Student: The target is 6,7-dimethyl-8-ribityllumazine synthase: MSGAGVPDMPALHAEDVTLAIVASTWHETICDALLDGARKVAEQAGVTDPTVVRVLGAIEIPVVAQALARTHDAVIALGVVIRGETPHFDYVCDAVTQGLTRVSLDASTPVANGVLTVNTENQALDRAGLPNSAEDKGAQAAAAALSTALTLRQLASPS

The starting minibinder is: SDGDLSEEERRKRRKTFEVLARYSKDRIRELEAKLEELINSPDFGSEENLKKALAIIERIISIKEEFKESAIKLSKIISIEELIEILKRIL

Computed backbone of the complex, before any changes:
């Protein structure tokens, strides 16, 4: 689904999947690029008006994702955590990962984790789908969220 | 069209260009160091090492072309004086 050598995009048809995106703001260029990548995949899949909510930082994402997961078929979480000079990096990464997993399982709703956790800004830029990026984590997260929502629908109606 | 951009949108595009410029500069420096190391190796000239060197050169050219495209896009929405000041900071 991601990385070098990804095949030409298989068509996702998710026209009636209700989609929400929660994206943090800190590291604005990177977060906006992640959001753009996710929006493009959603548009390609037929989702033209996802709910988009912005929060200040990555730590705020899980509680907003929780609210969105109650009213949408799929949620995409986007953000950036870069290891800094403070001891908070590991704490924030754990809080986001554990929180998003719990939200997804508690709501039985796919919550795709597109929050970059990296040691340097250039590592985040490498994954943000900007010119010269090696990959687009926002696009990957959107594809995963929509694909999983479709799979859950098939499981609910196994004809 | 571009002349109708809000001040906030203009600020975001200037910031994006500055981030991409620093990213491109860092990437090119890394690739040039790899190329220099490869050229100075005792077995430079082998088919394998020449293929690696060409791949590095192709990557550097690609990065420069994308940066040029970004600068052209920015030049359509900010003044030449602003663009010159940004480029001075990056250099």
């Amino acid at each position: 689904m991601s990385g070098a050598g990804v095949p030409d995009m298989p068509a996702l048809h998710a026209e009636d999947v209700t989609l929400a995106i929660v994206a943090s703001t800190w590291h604005e260029t990177i977060c906006d690029a992640l959001l753009d990548g996710a929006r493009k995949v959603a548009e390609q899949a037929g989702v033209t008006d996802p709910t988009v909510v912005r929060v200040l930082g990555a730590i705020e994402i899980p509680v907003v994702a929780q609210a969105l997961a109650r009213t949408h078929d799929a949620v995409i979480a986007l953000g950036v955590v870069i290891r800094g000079e403070t001891p908070h990096f590991d704490y924030v990464c754990d809080a986001v990962t554990q929180g998003l997993t719990r939200v997804s399982l508690d709501a039985s709703t796919p919550v795709a984790n597109g929050v970059l956790t990296v040691n340097t800004e250039n590592q985040a830029l490498d994954r943000a789908g900007l010119p010269n990026s090696a990959e687009d984590k926002g696009a990957q997260a959107a594809a995963a969220a929509l694909s999983t929502a479709l799979t859950l629908r098939q499981l609910a109606s196994p004809s | 069209s571009d002349g109708d951009l809000s001040e906030e949108e203009r600020r975001k595009r200037r910031k994006t260009f500055e981030v991409l410029a620093r990213y491109s500069k860092d990437r090119i420096r890394e690739l040039e160091a790899k190329l220099e190391e490869l050229i100075n190796s005792p077995d430079f000239g082998s088919e394998e090492n020449l293929k690696k060197a060409l791949a590095i050169i192709e990557r550097i050219i690609s990065i420069k072309e994308e940066f040029k495209e970004s600068a052209i896009k920015l030049s359509k929405i900010i003044s030449i004086e602003e663009l010159i000041e940004i480029l001075k900071r990056i250099l």

How does it sit?

Tutor: All structures and binding effects here are computed predictions, not measurements. On the binder's first helix, R11 and K12 form salt bridges with target E28, and K12 also with target D32. Binder T16, V19, L20 and Y23 cover a surface including target T29, L125 and L130, while binder D26 hydrogen-bonds to target N122. From the second helix, I63 and E66 meet the target loop at N132 and P131.

Student: The first trial makes K15E and V19L. Binder K15 grazes target T29, and V19 rests against target T29 and L125. Briefly: the predicted effect on binding?

Tutor: It is greatly impaired, and no reliable pose emerges. Leucine may crowd the site, or glutamate may be repelled by nearby target acids.

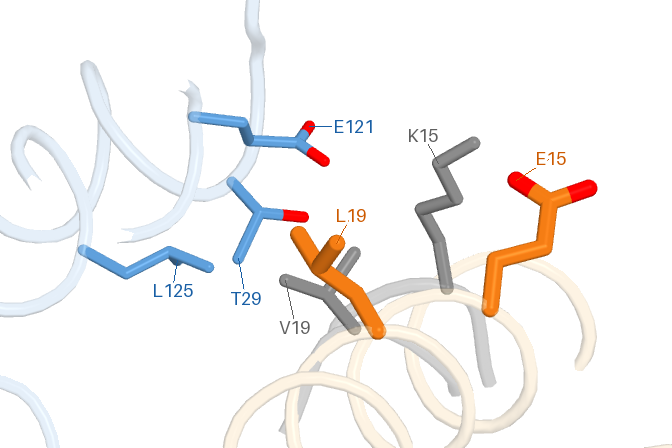
Binder V19L and K15E near target T29, E121 and L125, with old side chains gray, new ones orange and target residues blue. Only one of the repeated predictions is pictured each time, with dashes for its possible hydrogen bonds; the text counts only contacts that most of the models share.

Student: R11K and K12H change the binder's partners for target E28 and D32. Is this variant expected to bind less well than the reference, our best design so far?

Tutor: Yes, it is predicted to bind far less well, with no dependable placement. Histidine is mostly uncharged and lysine has less reach than arginine, so either edit could disrupt the salt bridges.

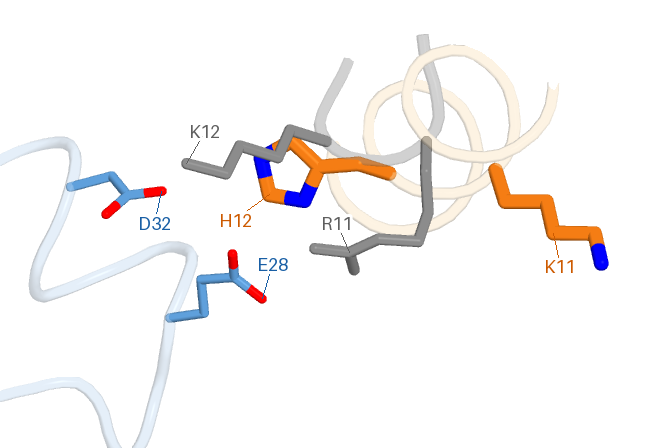
Binder K12H and R11K near target E28 and D32.

Student: What would you expect K12N, R27L and R59K to do to binding? Binder K12 pairs with those acids, R27 brushes target D126, and R59 has no lasting contact.

Tutor: Probably weaken it. The pose is uncertain. Losing the charge at position 12 is a plausible cause, though the edits are not separated.

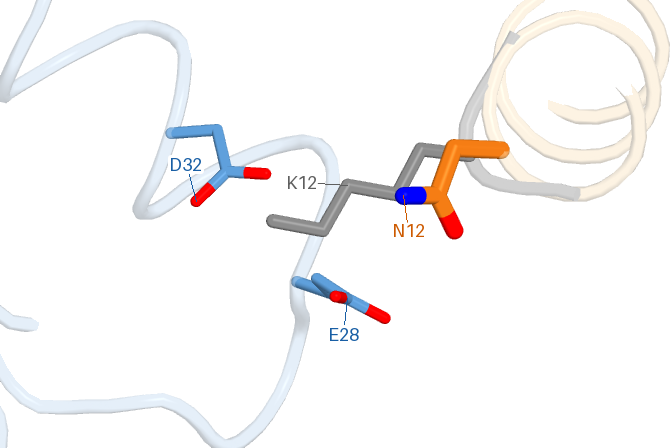
Binder K12N near target E28 and D32.

Student: Does R59V alone, at that second-helix position without a lasting contact, hold the target more tightly?

Tutor: Seemingly not; its predicted grip loosens greatly, and it finds no convincing pose. The reference's contacts do not explain this.

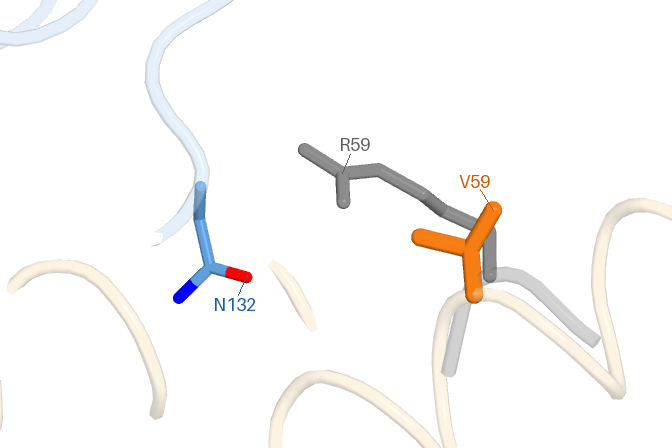
Binder R59V, laid onto the earlier design's pose, near target N132.

Student: I63P replaces the binder isoleucine lying against target N132. Briefly: I63P and binding?

Tutor: Severe impairment is predicted, without a trustworthy pose. Proline lacks the backbone hydrogen-bond donor a helix needs, so it may distort the second helix where it meets the loop.

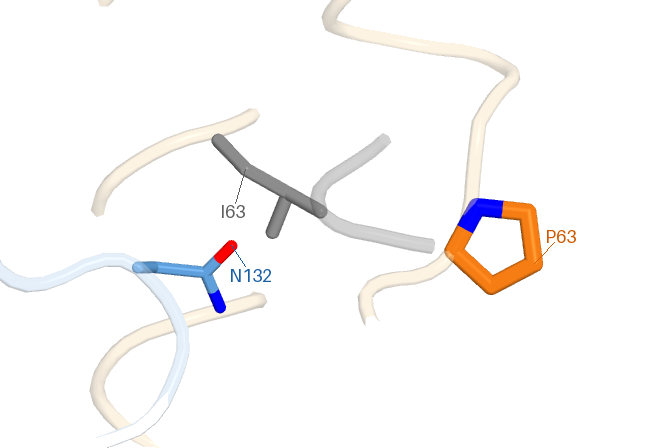
Binder I63P, laid onto the earlier design's pose, near target N132.

Student: Binder E8 sits near the like-charged target E28, and binder S24 has no regular partner. Is the variant with E8N and S24D expected to bind less well?

Tutor: No, comparable binding is predicted, so the start remains the reference. The like-charge pairing disappears and binder D24 and R59 hydrogen-bond to target N132, but binder L20 and E66 leave target P131. Gains and losses may cancel.

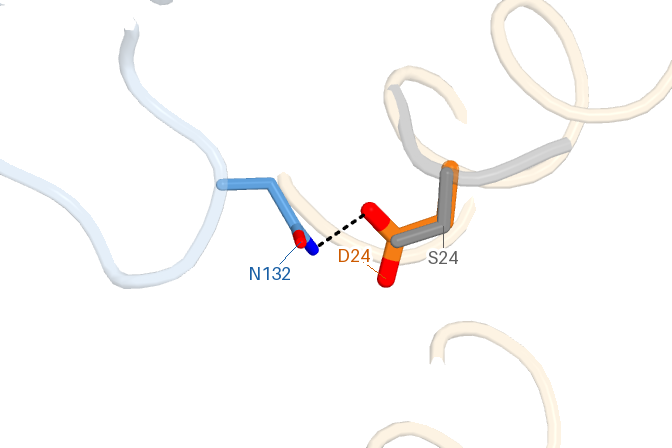
Binder S24D near target N132.

Student: K12I and I63S replace the binder lysine at target E28 and D32 and the isoleucine at target N132. What would you expect them to do to binding?

Tutor: Probably weaken it sharply. With no settled pose, I can only infer why: isoleucine cannot form salt bridges, and serine offers the loop less surface.

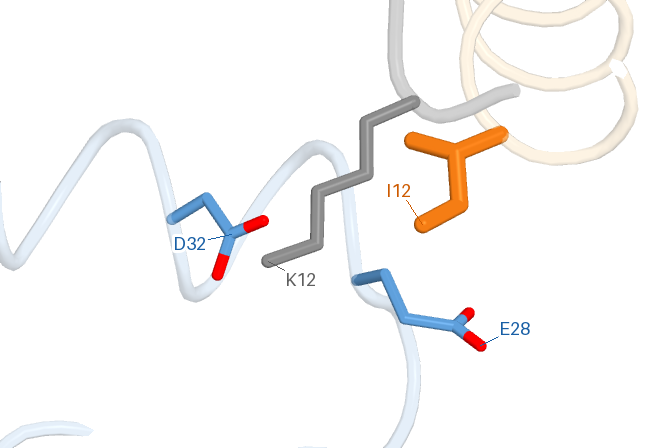
Binder K12I near target E28 and D32.

Student: Binder Y23 lies across target N122, L125 and D126, hydrogen-bonding to D126 and the backbone of target N132. Does Y23F hold on more tightly?

Tutor: Seemingly not; its modelled grip stays similar, and the reference stands. Phenylalanine loses the hydrogen bonds but covers the same residues, suggesting that the ring matters more than the hydroxyl.

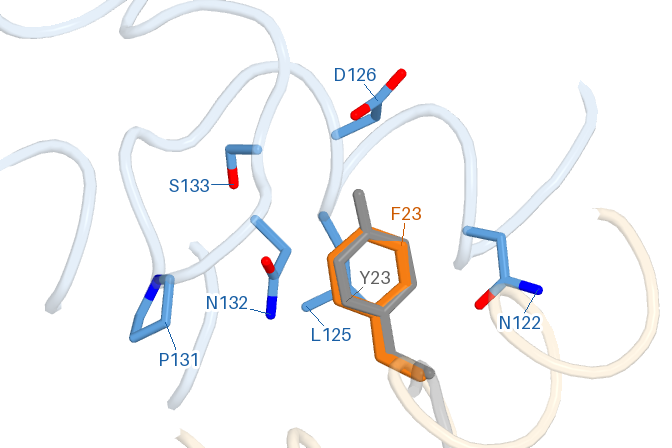
Binder Y23F near target N122, L125, D126 and N132.

Student: K15R, T16F and V19D change the binder residues around target T29, with V19 also touching target L125. Briefly: their predicted effect on binding?

Tutor: They impair it greatly, leaving the placement unresolved. Burying aspartate against leucine is probably costly, and phenylalanine may not fit where threonine does.

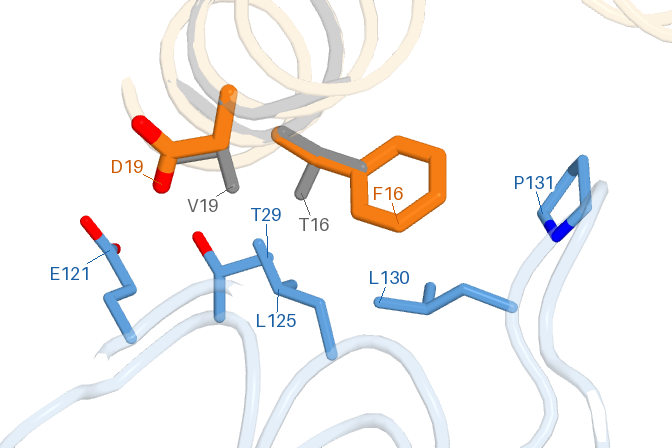
Binder V19D and T16F, laid onto the earlier design's pose, near target T29, L125 and L130.

Student: Binder E66 leans on target P131. What would you expect E66N to do to binding, if anything?

Tutor: Probably strengthen it, and this becomes the reference. Binder N66 rests against target N132 and hydrogen-bonds to it. A shorter, neutral amide that can both donate and accept hydrogen bonds seems to suit this loop.

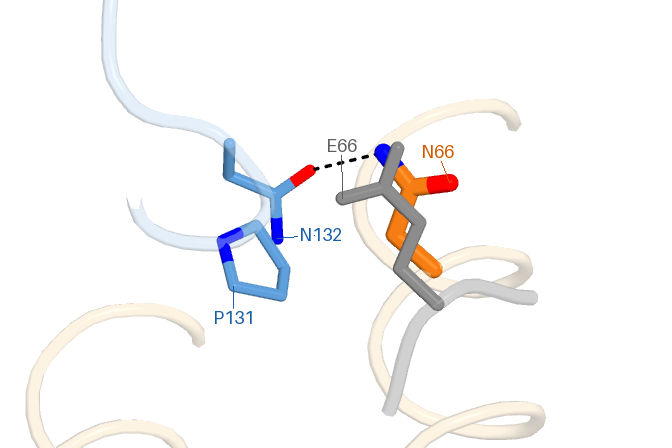
Binder E66N near target P131 and N132.

Student: In that reference, binder L20 touches target L130 and P131, while Y23 spans target N122, L125, D126 and N132. Does L20I with Y23Q hold on more tightly?

Tutor: Seemingly not; the predicted grip is far looser. Binder I20 keeps only target P131, and Q23 only target N132. Binder N66 gains a hydrogen bond to the target P131 backbone, but binder D26 loses its bond to target N122, and K12 its packing against target E28. Uncovering the target's leucines probably hurts, though the edits' shares are unknown.

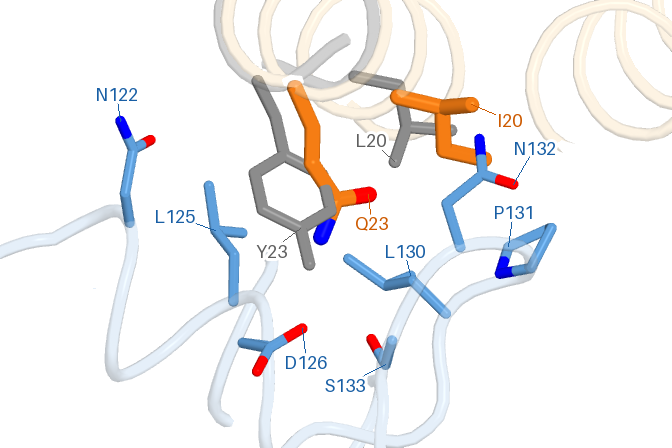
Binder Y23Q and L20I near target L125, L130, P131 and N132.

Student: L20V and Y23F edit the same positions, alongside E32K at a binder position with no persistent contact. Is this variant expected to bind less well?

Tutor: No; it is predicted to bind better, and all three edits enter the reference. Binder V20 and F23 keep their predecessors' packing partners, without tyrosine's hydrogen bonds. The binder I63 backbone gains a hydrogen bond to target N132, while binder K12 no longer lies against target E28. Smaller side chains may let the loop settle closer, but no single edit can take the credit.

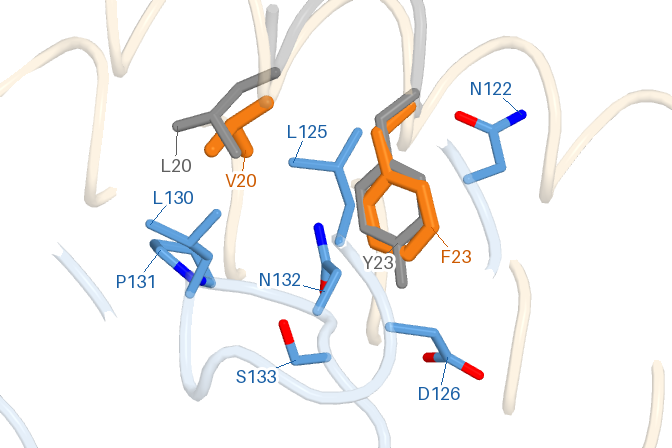
Binder Y23F and L20V near target L125, L130, P131 and N132.

Student: Binder F23 covers that patch, S24 now hydrogen-bonds to target N132, and R27 forms a salt bridge with target D126. What would you expect F23W, S24D and R27K to do to binding?

Tutor: Probably weaken it. Tryptophan also reaches target L130 and S133, D24 keeps the hydrogen bond, and binder K12 regains its packing against target E28. However, K27 loses the bridge and only skims target N132, binder V20 leaves target P131, and binder I63 loses its backbone bond. The larger ring may push the loop away.

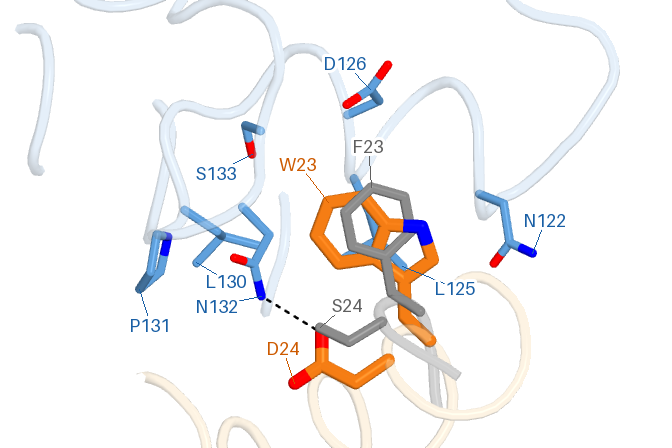
Binder F23W and S24D near target L125, L130, N132 and S133.

Student: Binder T16 and V19 both touch target T29, and V19 also target L125. Does T16N with V19S hold on more tightly?

Tutor: Seemingly not; its computed grip loosens drastically, with no credible pose. Both edits remove methyl groups, probably leaving too little nonpolar surface for this patch.

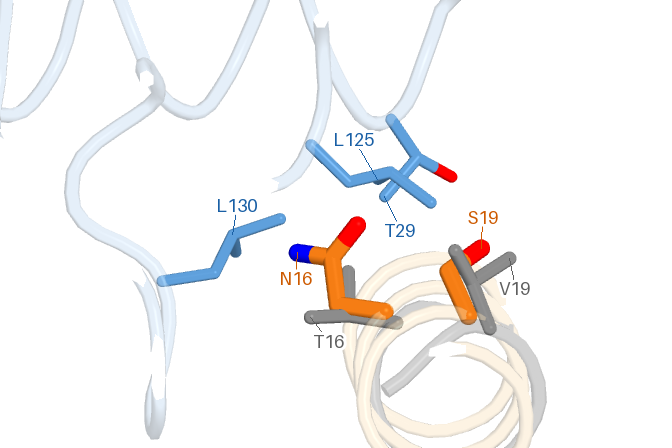
Binder T16N and V19S, laid onto the earlier design's pose, near target T29, L125 and L130.

Student: Binder R11 forms a salt bridge with target E28. Briefly: R11L and binding?

Tutor: It is predicted to impair it greatly. Leucine finds no stable partner, and binder E8 no longer sits near target E28. The bridge probably helps hold this end of the reference's helix against the target.

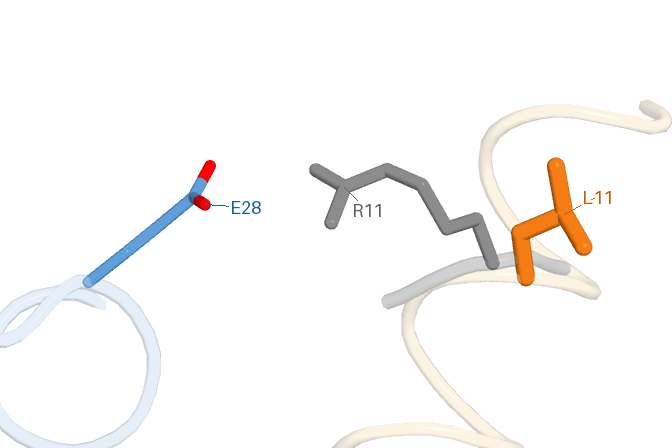
Binder R11L near target E28.

Student: Binder K12 pairs with target D32, T16 touches target T29, and I63 meets target N132 through packing and a backbone bond. Is the variant with K12R, T16D and I63F expected to bind less well?

Tutor: Yes, it is predicted to bind much less well. Binder R12 keeps the bridge, touches target E28 and bonds to its backbone, while D16 adds a hydrogen bond to target T29. But F63 keeps only its packing, binder R11 and E8 part from target E28, and V20 leaves target P131. The new bonds may come at the expense of the overall fit.

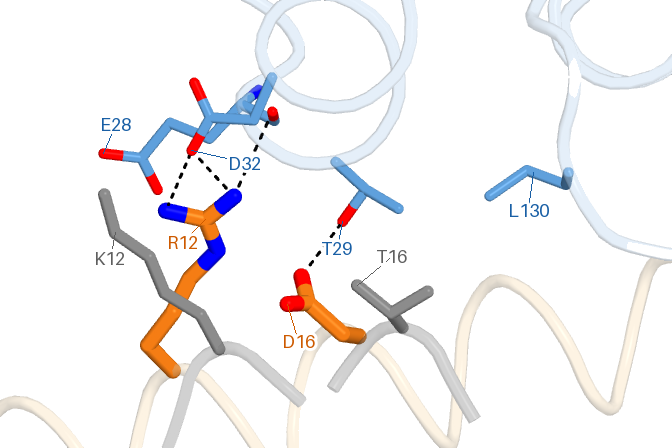
Binder K12R and T16D near target E28, T29, D32 and L130.

Student: Binder R27 pairs with target D126, and binder S70 just reaches target P131. What would you expect R27L with S70E to do to binding?

Tutor: Probably strengthen it, and both edits are kept. Binder L27 gives up the bridge and merely brushes target N132, but E70 settles against target P131 and F23 gains target S133. Better loop coverage may outweigh the lost bridge. R27L also appears in an earlier combination predicted to bind worse, so its own effect is unclear.

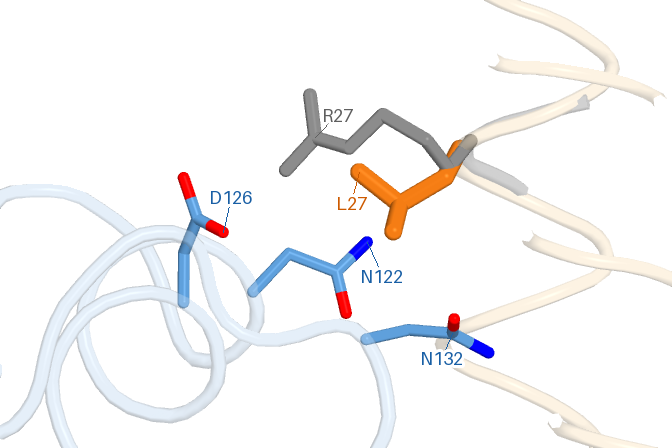
Binder R27L near target N122, D126 and N132.

Student: Which design is best overall?

Tutor: The one carrying L20V, Y23F, R27L, E32K, E66N and S70E: SDGDLSEEERRKRRKTFEVVARFSKDLIRELKAKLEELINSPDFGSEENLKKALAIIERIISIKENFKEEAIKLSKIISIEELIEILKRIL

It is predicted to bind far better than the start, with a confidently modelled interface.

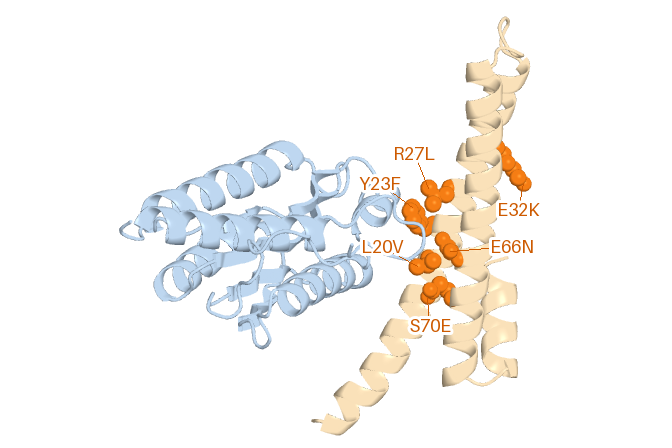
The final complex, with the target pale blue, the binder pale orange and side chains that differ from the start as orange spheres.

Student: What does this target want from a binder?

Tutor: The predictions favor positive charge facing target E28 and D32. Every trial editing binder R11 or K12 fares worse, although only K12 bridges to E28 in the final model. There, binder R22 also pairs with target E121, and R22 and D26 hydrogen-bond to target N122, but no trial tests those two positions.

In the middle, the predictions favor compact binder side chains, T16, V19 and V20, against target T29, L125, L130 and P131, with phenylalanine or tyrosine at binder position 23. At the loop, they favor binder I63 and N66 against target N132, with E66N the only improvement isolated to one edit. Binder E70 against target P131 is favored in combination with L27.

They argue against removing the charges at binder positions 11 and 12, or putting proline at 63 or valine at 59. On the evidence of combined edits only, they also discourage bulkier or more polar residues at 16 and 19, and glutamine or tryptophan at 23.